# Reading the interface of a two-helix minibinder

The starting design is a 64-residue minibinder whose two helices lie against a helical surface of its target, a methyl-accepting transducer domain-containing protein from Gammaproteobacteria.

Target sequence: MVSTIQGVAEQTNLLALNATIEAARAGEQGRGFAVVADEVRHLAKRTSESTTELEAVVRNNKQLTESASHRIAQMKGSVDGNSEQILSVKNVMEEIRQDAENVTNSVSRLLE

Starting design: SIEELLRGIYETQQQIISTMQQIINNPGLSPKIFDAKIARAIELIARDRKLQEQLEAEIEKEKN

Here is the predicted structure of the unmutated complex.
Amino acid sequence: MVSTIQGVAEQTNLLALNATIEAARAGEQGRGFAVVADEVRHLAKRTSESTTELEAVVRNNKQLTESASHRIAQMKGSVDGNSEQILSVKNVMEEIRQDAENVTNSVSRLLE
Amino acid sequence: SIEELLRGIYETQQQIISTMQQIINNPGLSPKIFDAKIARAIELIARDRKLQEQLEAEIEKEKN
């Protein structure tokens, strides 16, 4: 879409230039046409500038999207790592609980 | 949306091109018909300018 509109803007600019040349040939009757042709040329230039700016915005947004995707992947990796660490701590604490129970049972048997 | 504004600009500029070509390709137009085509071109230019202002505003929103 953007490249197509830039092509139309170039075509419009060239047509407006041709119209300005033809209006100069027409003398007095051509003055109104020359004013219109000049304004059309100005609009074509303005359109070309806007589409160039839009291309830059689209390129920047693509870069931002790629950066955000990369950061999301990094965050997922960190979350997965934290989950593994939490599970590991849970397992160690269960071992400690089991060991404490075993010690308690052993001590109780010695005192019977 | 930006896509709708771009489509409108494309269509309006195609109509401007057609109107200008009718003037260029028909140098023997009567003054009445010539003036009518100039008036049409002025109307289309006004429409195109409004659409470009809207497009510029939308592009500025995307930058912020």

The binder's first helix runs from target Met1 and Ile5, past Val8 and Leu15, to Phe33. Its second helix returns along target Val36, Val40, Leu43 and Thr47 toward Val57, forming salt bridges with target Glu39, Arg46 and Glu53 on the way.

All structures and changes in binding described here are computed, not measured. Each variant is made from, and compared with, the best design so far, which we call the template.

## Around target Leu43 and Ile5

Versus the template, the variant with binder glutamine 52 changed to leucine is predicted to bind better. Gln52, on the second helix, touches target Arg46 and hydrogen-bonds to Thr47 and the backbone of Leu43. Leucine gives up those bonds and rests against Leu43 and Thr47, while binder Gln13 settles against target Thr47 and binder Arg49 against target Leu43. A partly buried polar group must repay the cost of shedding water, so nonpolar packing may be the better bargain here. Leu52 enters the template.

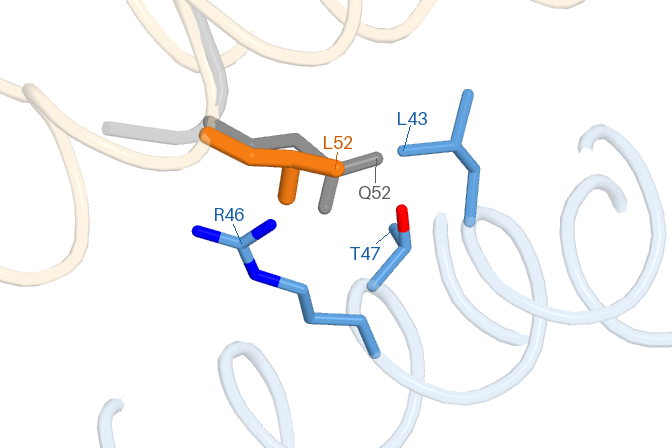
Glutamine 52 to leucine, with the old side chain in gray, the new one in orange, and target Leu43, Arg46 and Thr47 in blue. These views use one predicted model apiece and draw its polar contacts as dashes; the text counts only contacts that most of the models share.

For binder isoleucine 45 to asparagine, predicted binding deteriorates sharply. Ile45 lies against target Glu39, Val40 and Leu43. The variant cannot be placed reliably on the target, so its contacts are unknown, but a small polar amide is probably a poor cover for the valine and leucine. Ile45 stays.

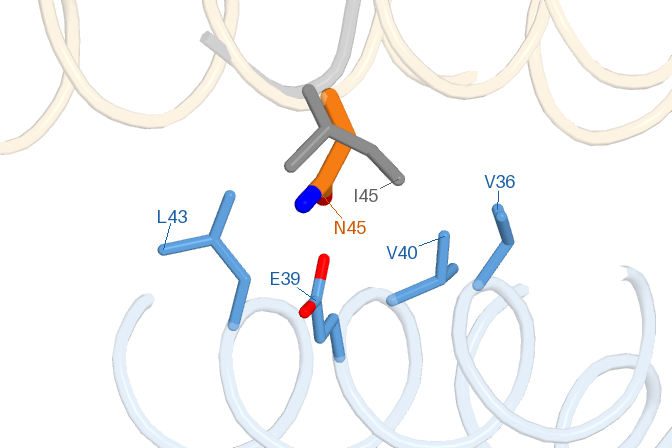
Isoleucine 45 to asparagine, with target Val36, Glu39, Val40 and Leu43.

The sequence with binder leucine 6 changed to valine is expected to hold the target more loosely. Leu6, early in the first helix, bridges target Ile5 and Leu54. Valine reaches only Ile5, and binder Leu52 also loses touch with target Leu43. The side chain seems too short to span the site, and the template keeps leucine.

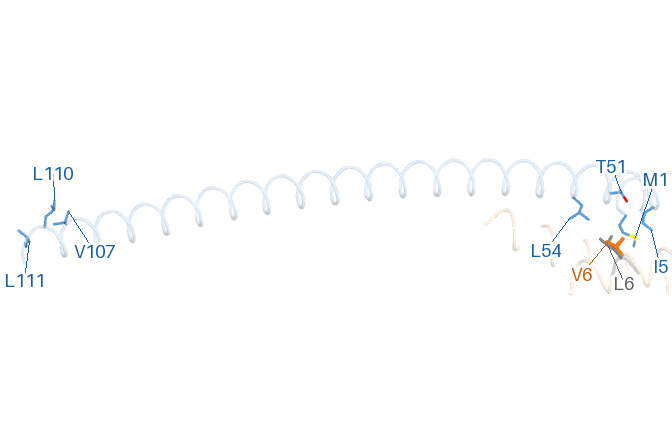
Leucine 6 to valine, with nearby target residues including Met1, Ile5, Thr51 and Leu54.

When binder aspartate 48 is changed to leucine, modelled binding strengthens. Asp48 only grazes target Leu43, whereas leucine sits against it, plausibly giving that nonpolar side chain a more suitable neighbour than a carboxylate. Elsewhere, binder Gln13 leaves target Thr47, hydrogen bond included, for target Val8, and binder Arg49 loses its contact with Leu43. Leu48 is carried forward.

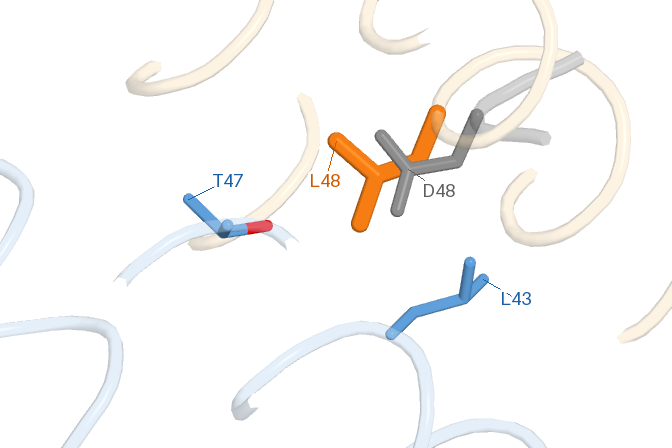
Aspartate 48 to leucine, with target Leu43 and Thr47.

## Toward the two ends of the interface

The variant combining binder isoleucine 23 to valine with isoleucine 59 to alanine is predicted to perform worse than the template. Val23 still meets target Phe33. At the opposite end, Ala59 keeps target Leu54 but loses target Glu53. Binder Leu6 also parts from Leu54, while binder Leu55 and Glu56 gain contact with target Ser50. Smaller side chains probably bury less surface, but neither mutation can be blamed alone, and neither is kept.

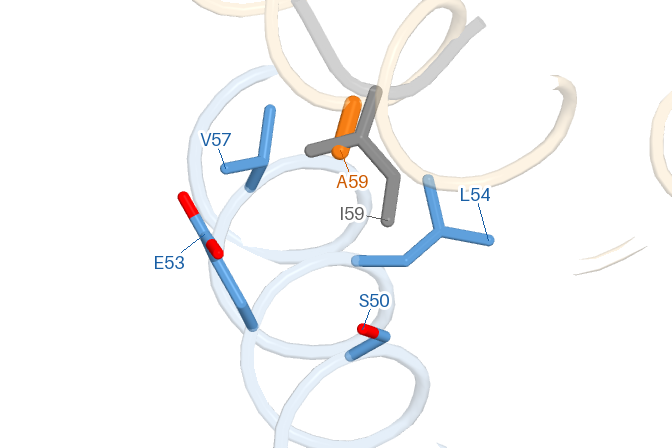
Isoleucine 59 to alanine, with target Ser50, Glu53, Leu54 and Val57.

Compared with the template, binder methionine 20 to tyrosine gives far worse computed binding. Met20 nestles among target Leu15, Phe33, Ala37 and Val40. No dependable arrangement emerges for the variant; a reasonable inference is that this nonpolar hollow accepts a flexible chain but not a rigid ring tipped with a hydroxyl. Met20 remains.

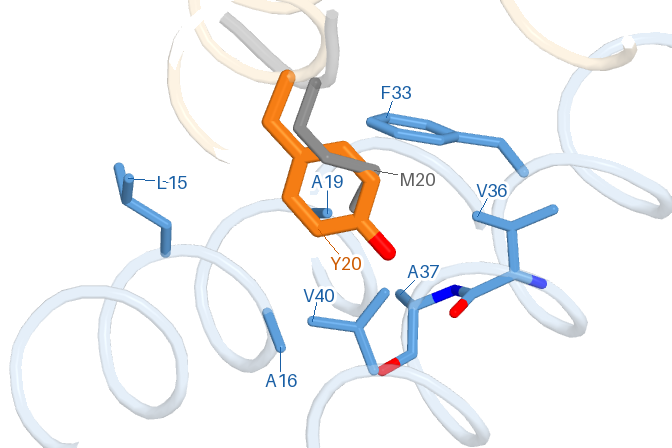
Methionine 20 to tyrosine, among target residues including Leu15, Phe33, Ala37 and Val40.

For binder tyrosine 10 to glutamate together with lysine 61 to isoleucine, predicted binding is essentially unchanged. Tyr10 lies on target Thr4 and Val8, whereas glutamate just brushes Thr4 and Ile5. Binder position 61 makes no lasting contact in either form. The contacts do not explain why losing the ring carries no net cost. The template stays as it is.

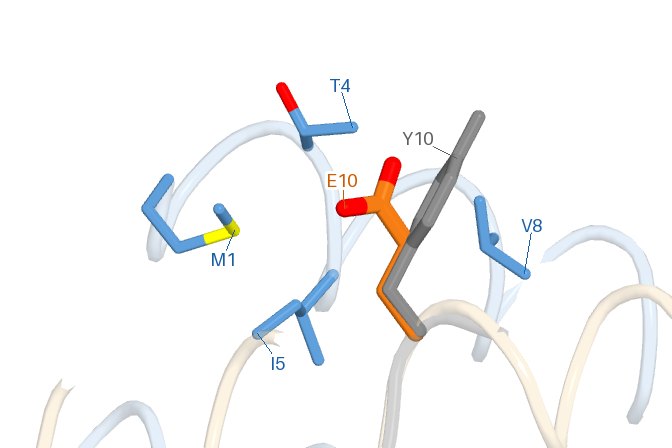
Tyrosine 10 to glutamate, with target Met1, Thr4, Ile5 and Val8.

The sequence containing binder isoleucine 24 to methionine and glutamate 62 to leucine is predicted to bind more tightly. Met24 keeps isoleucine's contacts with target Leu15, Ala19 and Phe33 and extends to Asn18. Leu62, like the glutamate, touches target Val57, and a hydrogen bond with target Asn61 persists, now involving the backbone. Methionine's reach or a less polar neighbour for Val57 could account for the gain, but this variant cannot separate them. Both mutations join the template.

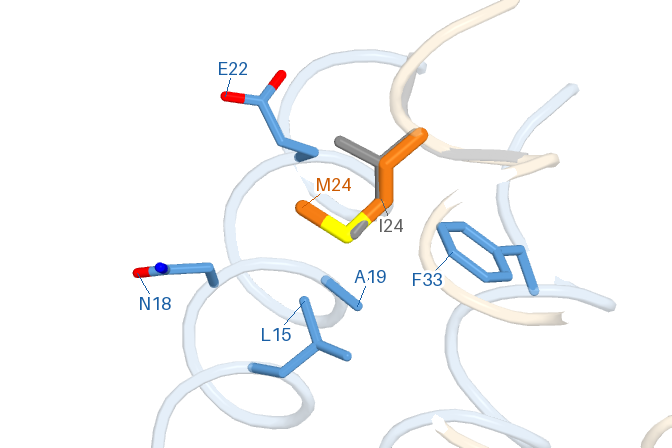
Isoleucine 24 to methionine, with target Leu15, Asn18, Ala19, Glu22 and Phe33.

When binder leucine 5 is changed to isoleucine, binding is expected to stay about the same. Neither side chain steadily touches the target from this first-helix position, and a new contact between binder Leu55 and target Ser50 makes no evident difference. Leu5 is retained.

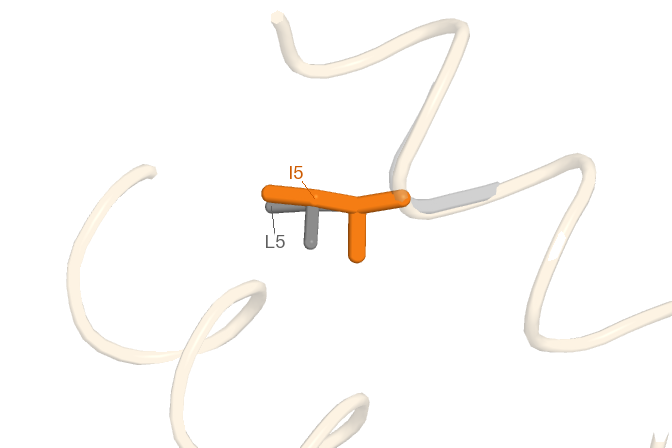
Leucine 5 to isoleucine on the binder, with no target residue near enough to be drawn.

## Beside target Arg46 and Thr47

The variant with binder leucine 52 changed to histidine performs worse than the template in the prediction. In the current template, Leu52 contacts target Arg46 and Thr47. Histidine keeps these, adds target Leu43 and hydrogen-bonds to Thr47, and binder Gln13 regains its own packing and bond with Thr47. Extra contacts therefore need not help: as with glutamine at position 52, burying polar atoms may cost more than the bonds return. Leu52 stays.

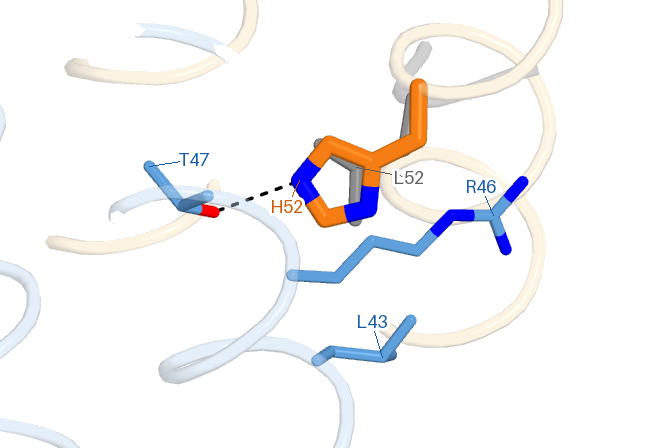
Leucine 52 to histidine, with target Leu43, Arg46 and Thr47.

Versus the template, binder leucine 52 to phenylalanine gives far worse predicted binding. There is no trustworthy model of what replaces leucine's contacts with target Arg46 and Thr47. Since phenylalanine is also nonpolar, size or shape is the likely problem, and a poorly fitting ring could contribute to the histidine result too. The mutation is dropped.

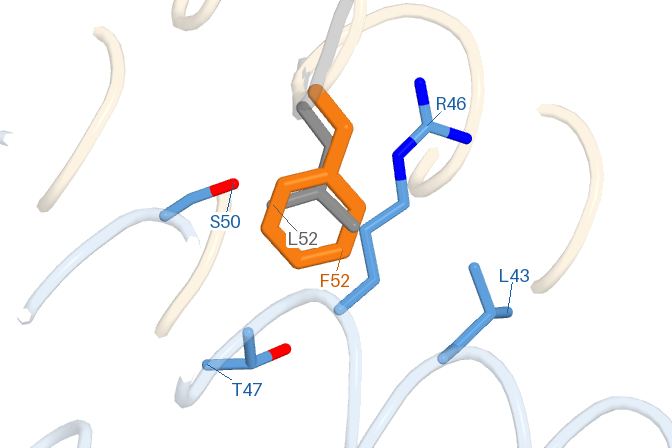
Leucine 52 to phenylalanine, with target Leu43, Arg46, Thr47 and Ser50.

For binder glutamate 53 to threonine, computed binding holds roughly level. The glutamate makes only glancing contact with target Arg46, while threonine hydrogen-bonds to it. The new bond may merely replace one with water, or offset a lost attraction between charges. The template keeps its glutamate.

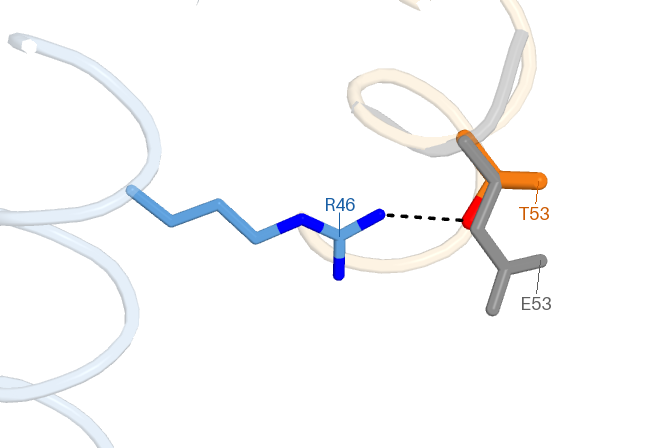
Binder glutamate 53 to threonine, with target Arg46.

## Along the target surface from Val40 to Ser50

The sequence with binder isoleucine 16 changed to methionine is predicted to bind about as tightly as the template. Both side chains reach from the first helix to target Val40, which suggests that either nonpolar shape can cover it. Ile16 is kept.

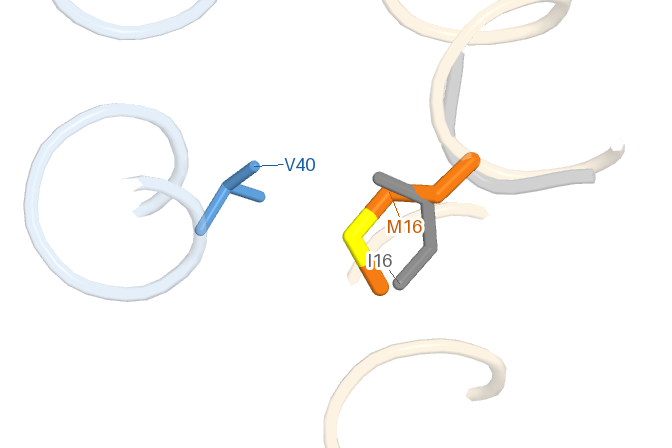
Isoleucine 16 to methionine, with target Val40.

When binder glutamate 56 is changed to aspartate, modelled binding hardly moves. The shorter acid preserves the salt bridge to target Arg46 and the hydrogen bond to target Ser50, so either length appears to put the carboxylate within reach. Glu56 remains.

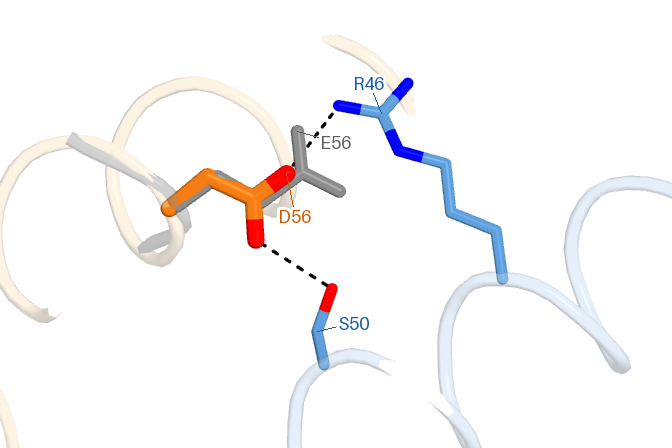
Glutamate 56 to aspartate, with target Arg46 and Ser50.

The variant pairing binder isoleucine 16 to lysine with isoleucine 17 to leucine is predicted to perform far worse than the template. Lys16 still touches target Val40 and adds a hydrogen bond to its backbone; Leu17 retains target Gln11, Thr12 and Leu15. Along the same helix, binder Gln13 shifts from target Val8 to Thr47, binder Gln14 picks up Val8, and binder Tyr10 reaches target Met1. A charge beside Val40 is a plausible liability, given that methionine is tolerated there, but the altered branching at position 17 could also matter. Both isoleucines stay.

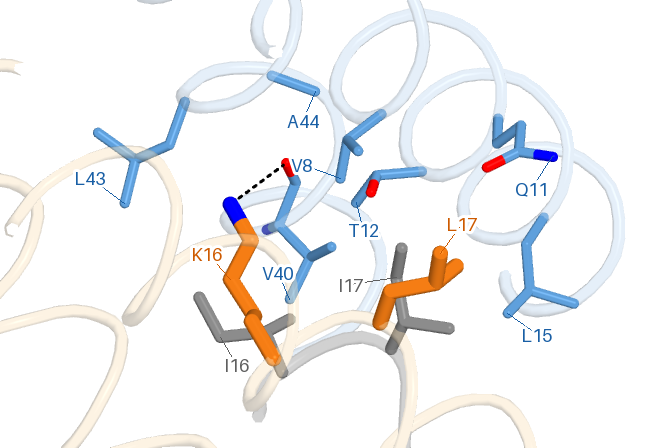
Isoleucine 16 to lysine and isoleucine 17 to leucine, with target residues including Gln11, Thr12, Leu15 and Val40.

## The target's amino-terminal stretch and Val36

Relative to the template, the variant with binder leucine 6 changed to tyrosine is expected to bind far worse. Leu6 here contacts target Met1, Ile5 and Leu54; tyrosine keeps them and adds target Val2 and Thr51. These contacts alone do not explain the loss, though the ring may crowd the site or bury its hydroxyl. Together with the valine result, this suggests a narrow preference for size. Leu6 is retained.

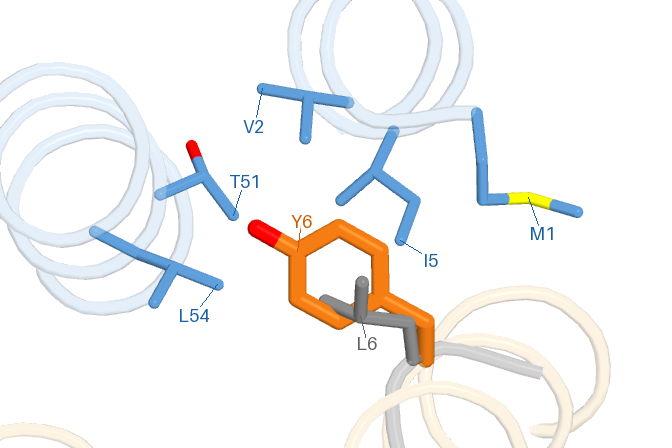
Leucine 6 to tyrosine, with target Met1, Val2, Ile5, Thr51 and Leu54.

For binder isoleucine 42 to valine, predicted binding remains much the same. Ile42, on the second helix, leans on target Val36, which the shorter valine only skims. Close packing at this spot apparently contributes little, and the template is unaltered.

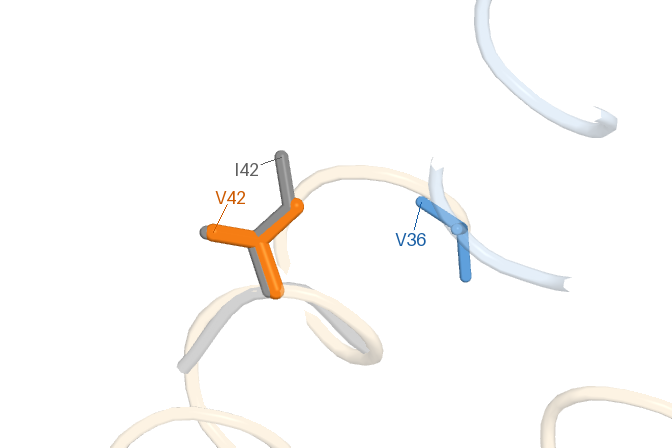
Isoleucine 42 to valine, with target Val36.

The sequence with binder glutamine 13 changed to histidine is computed to bind more tightly. In the template, Gln13 rests only on target Val8. Histidine fits among target Val8, Ala9, Thr12, Ala44 and Thr47 and hydrogen-bonds to Thr12 and Thr47. Binder Leu52 regains target Leu43, while binder Met20 loses target Leu15. The ring probably suits this site because it fills the space beside the small alanines while finding hydroxyl partners for its nitrogens. His13 is adopted.

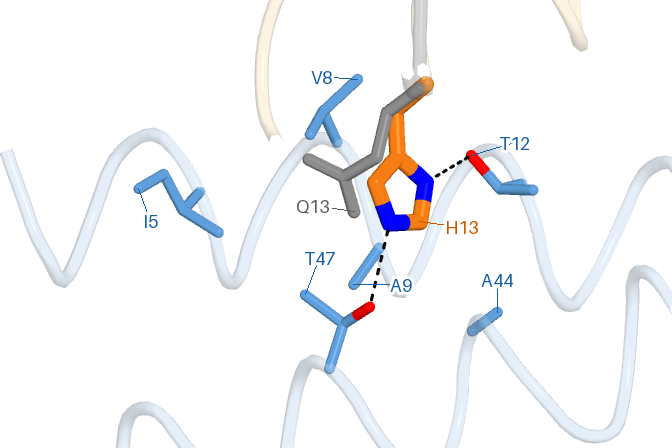
Glutamine 13 to histidine, with target Ile5, Val8, Ala9, Thr12, Ala44 and Thr47.

## The whole interface

The best design of the series carries glutamine 13 to histidine, isoleucine 24 to methionine, aspartate 48 to leucine, glutamine 52 to leucine and glutamate 62 to leucine. It is predicted to bind far better than the starting design, and its interface is modelled with confidence.

Final design: SIEELLRGIYETHQQIISTMQQIMNNPGLSPKIFDAKIARAIELIARLRKLLEQLEAEIEKLKN

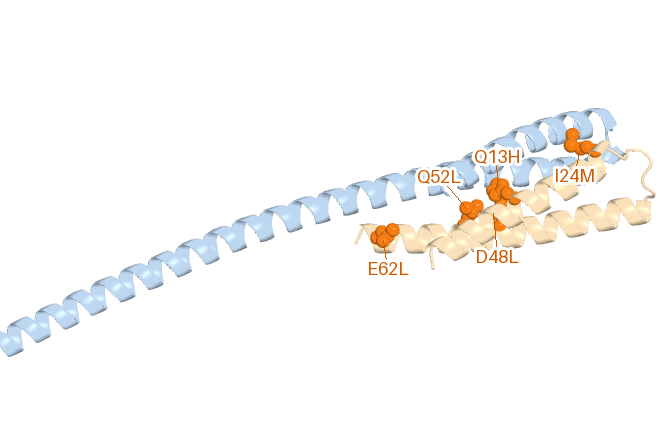
The whole final complex, with the target in pale blue, the binder in pale orange, and the side chains that differ from the start as orange spheres.

The predictions favor a binder with a largely nonpolar face of well-fitted side chains: leucine at position 6 for target Ile5 and Leu54, flexible methionine at 20 for the hollow by target Phe33 and Val40, and isoleucine at 45 with leucines at 48 and 52 around target Leu43. Within that face they favor histidine at 13, where the target's threonines offer hydrogen bonds. Binder Met24 and Leu62 are supported only as a pair.

There is more latitude at binder positions 5, 42, 53 and 56, at least for the mutations tried, and position 16 accepts methionine as well as isoleucine. The predictions disfavor asparagine at 45, aromatic rings at 6, 20 and 52, and a polar side chain at 52 even when it forms hydrogen bonds. They also argue against shortening position 6, trimming 23 and 59 together, and combining lysine at 16 with leucine at 17.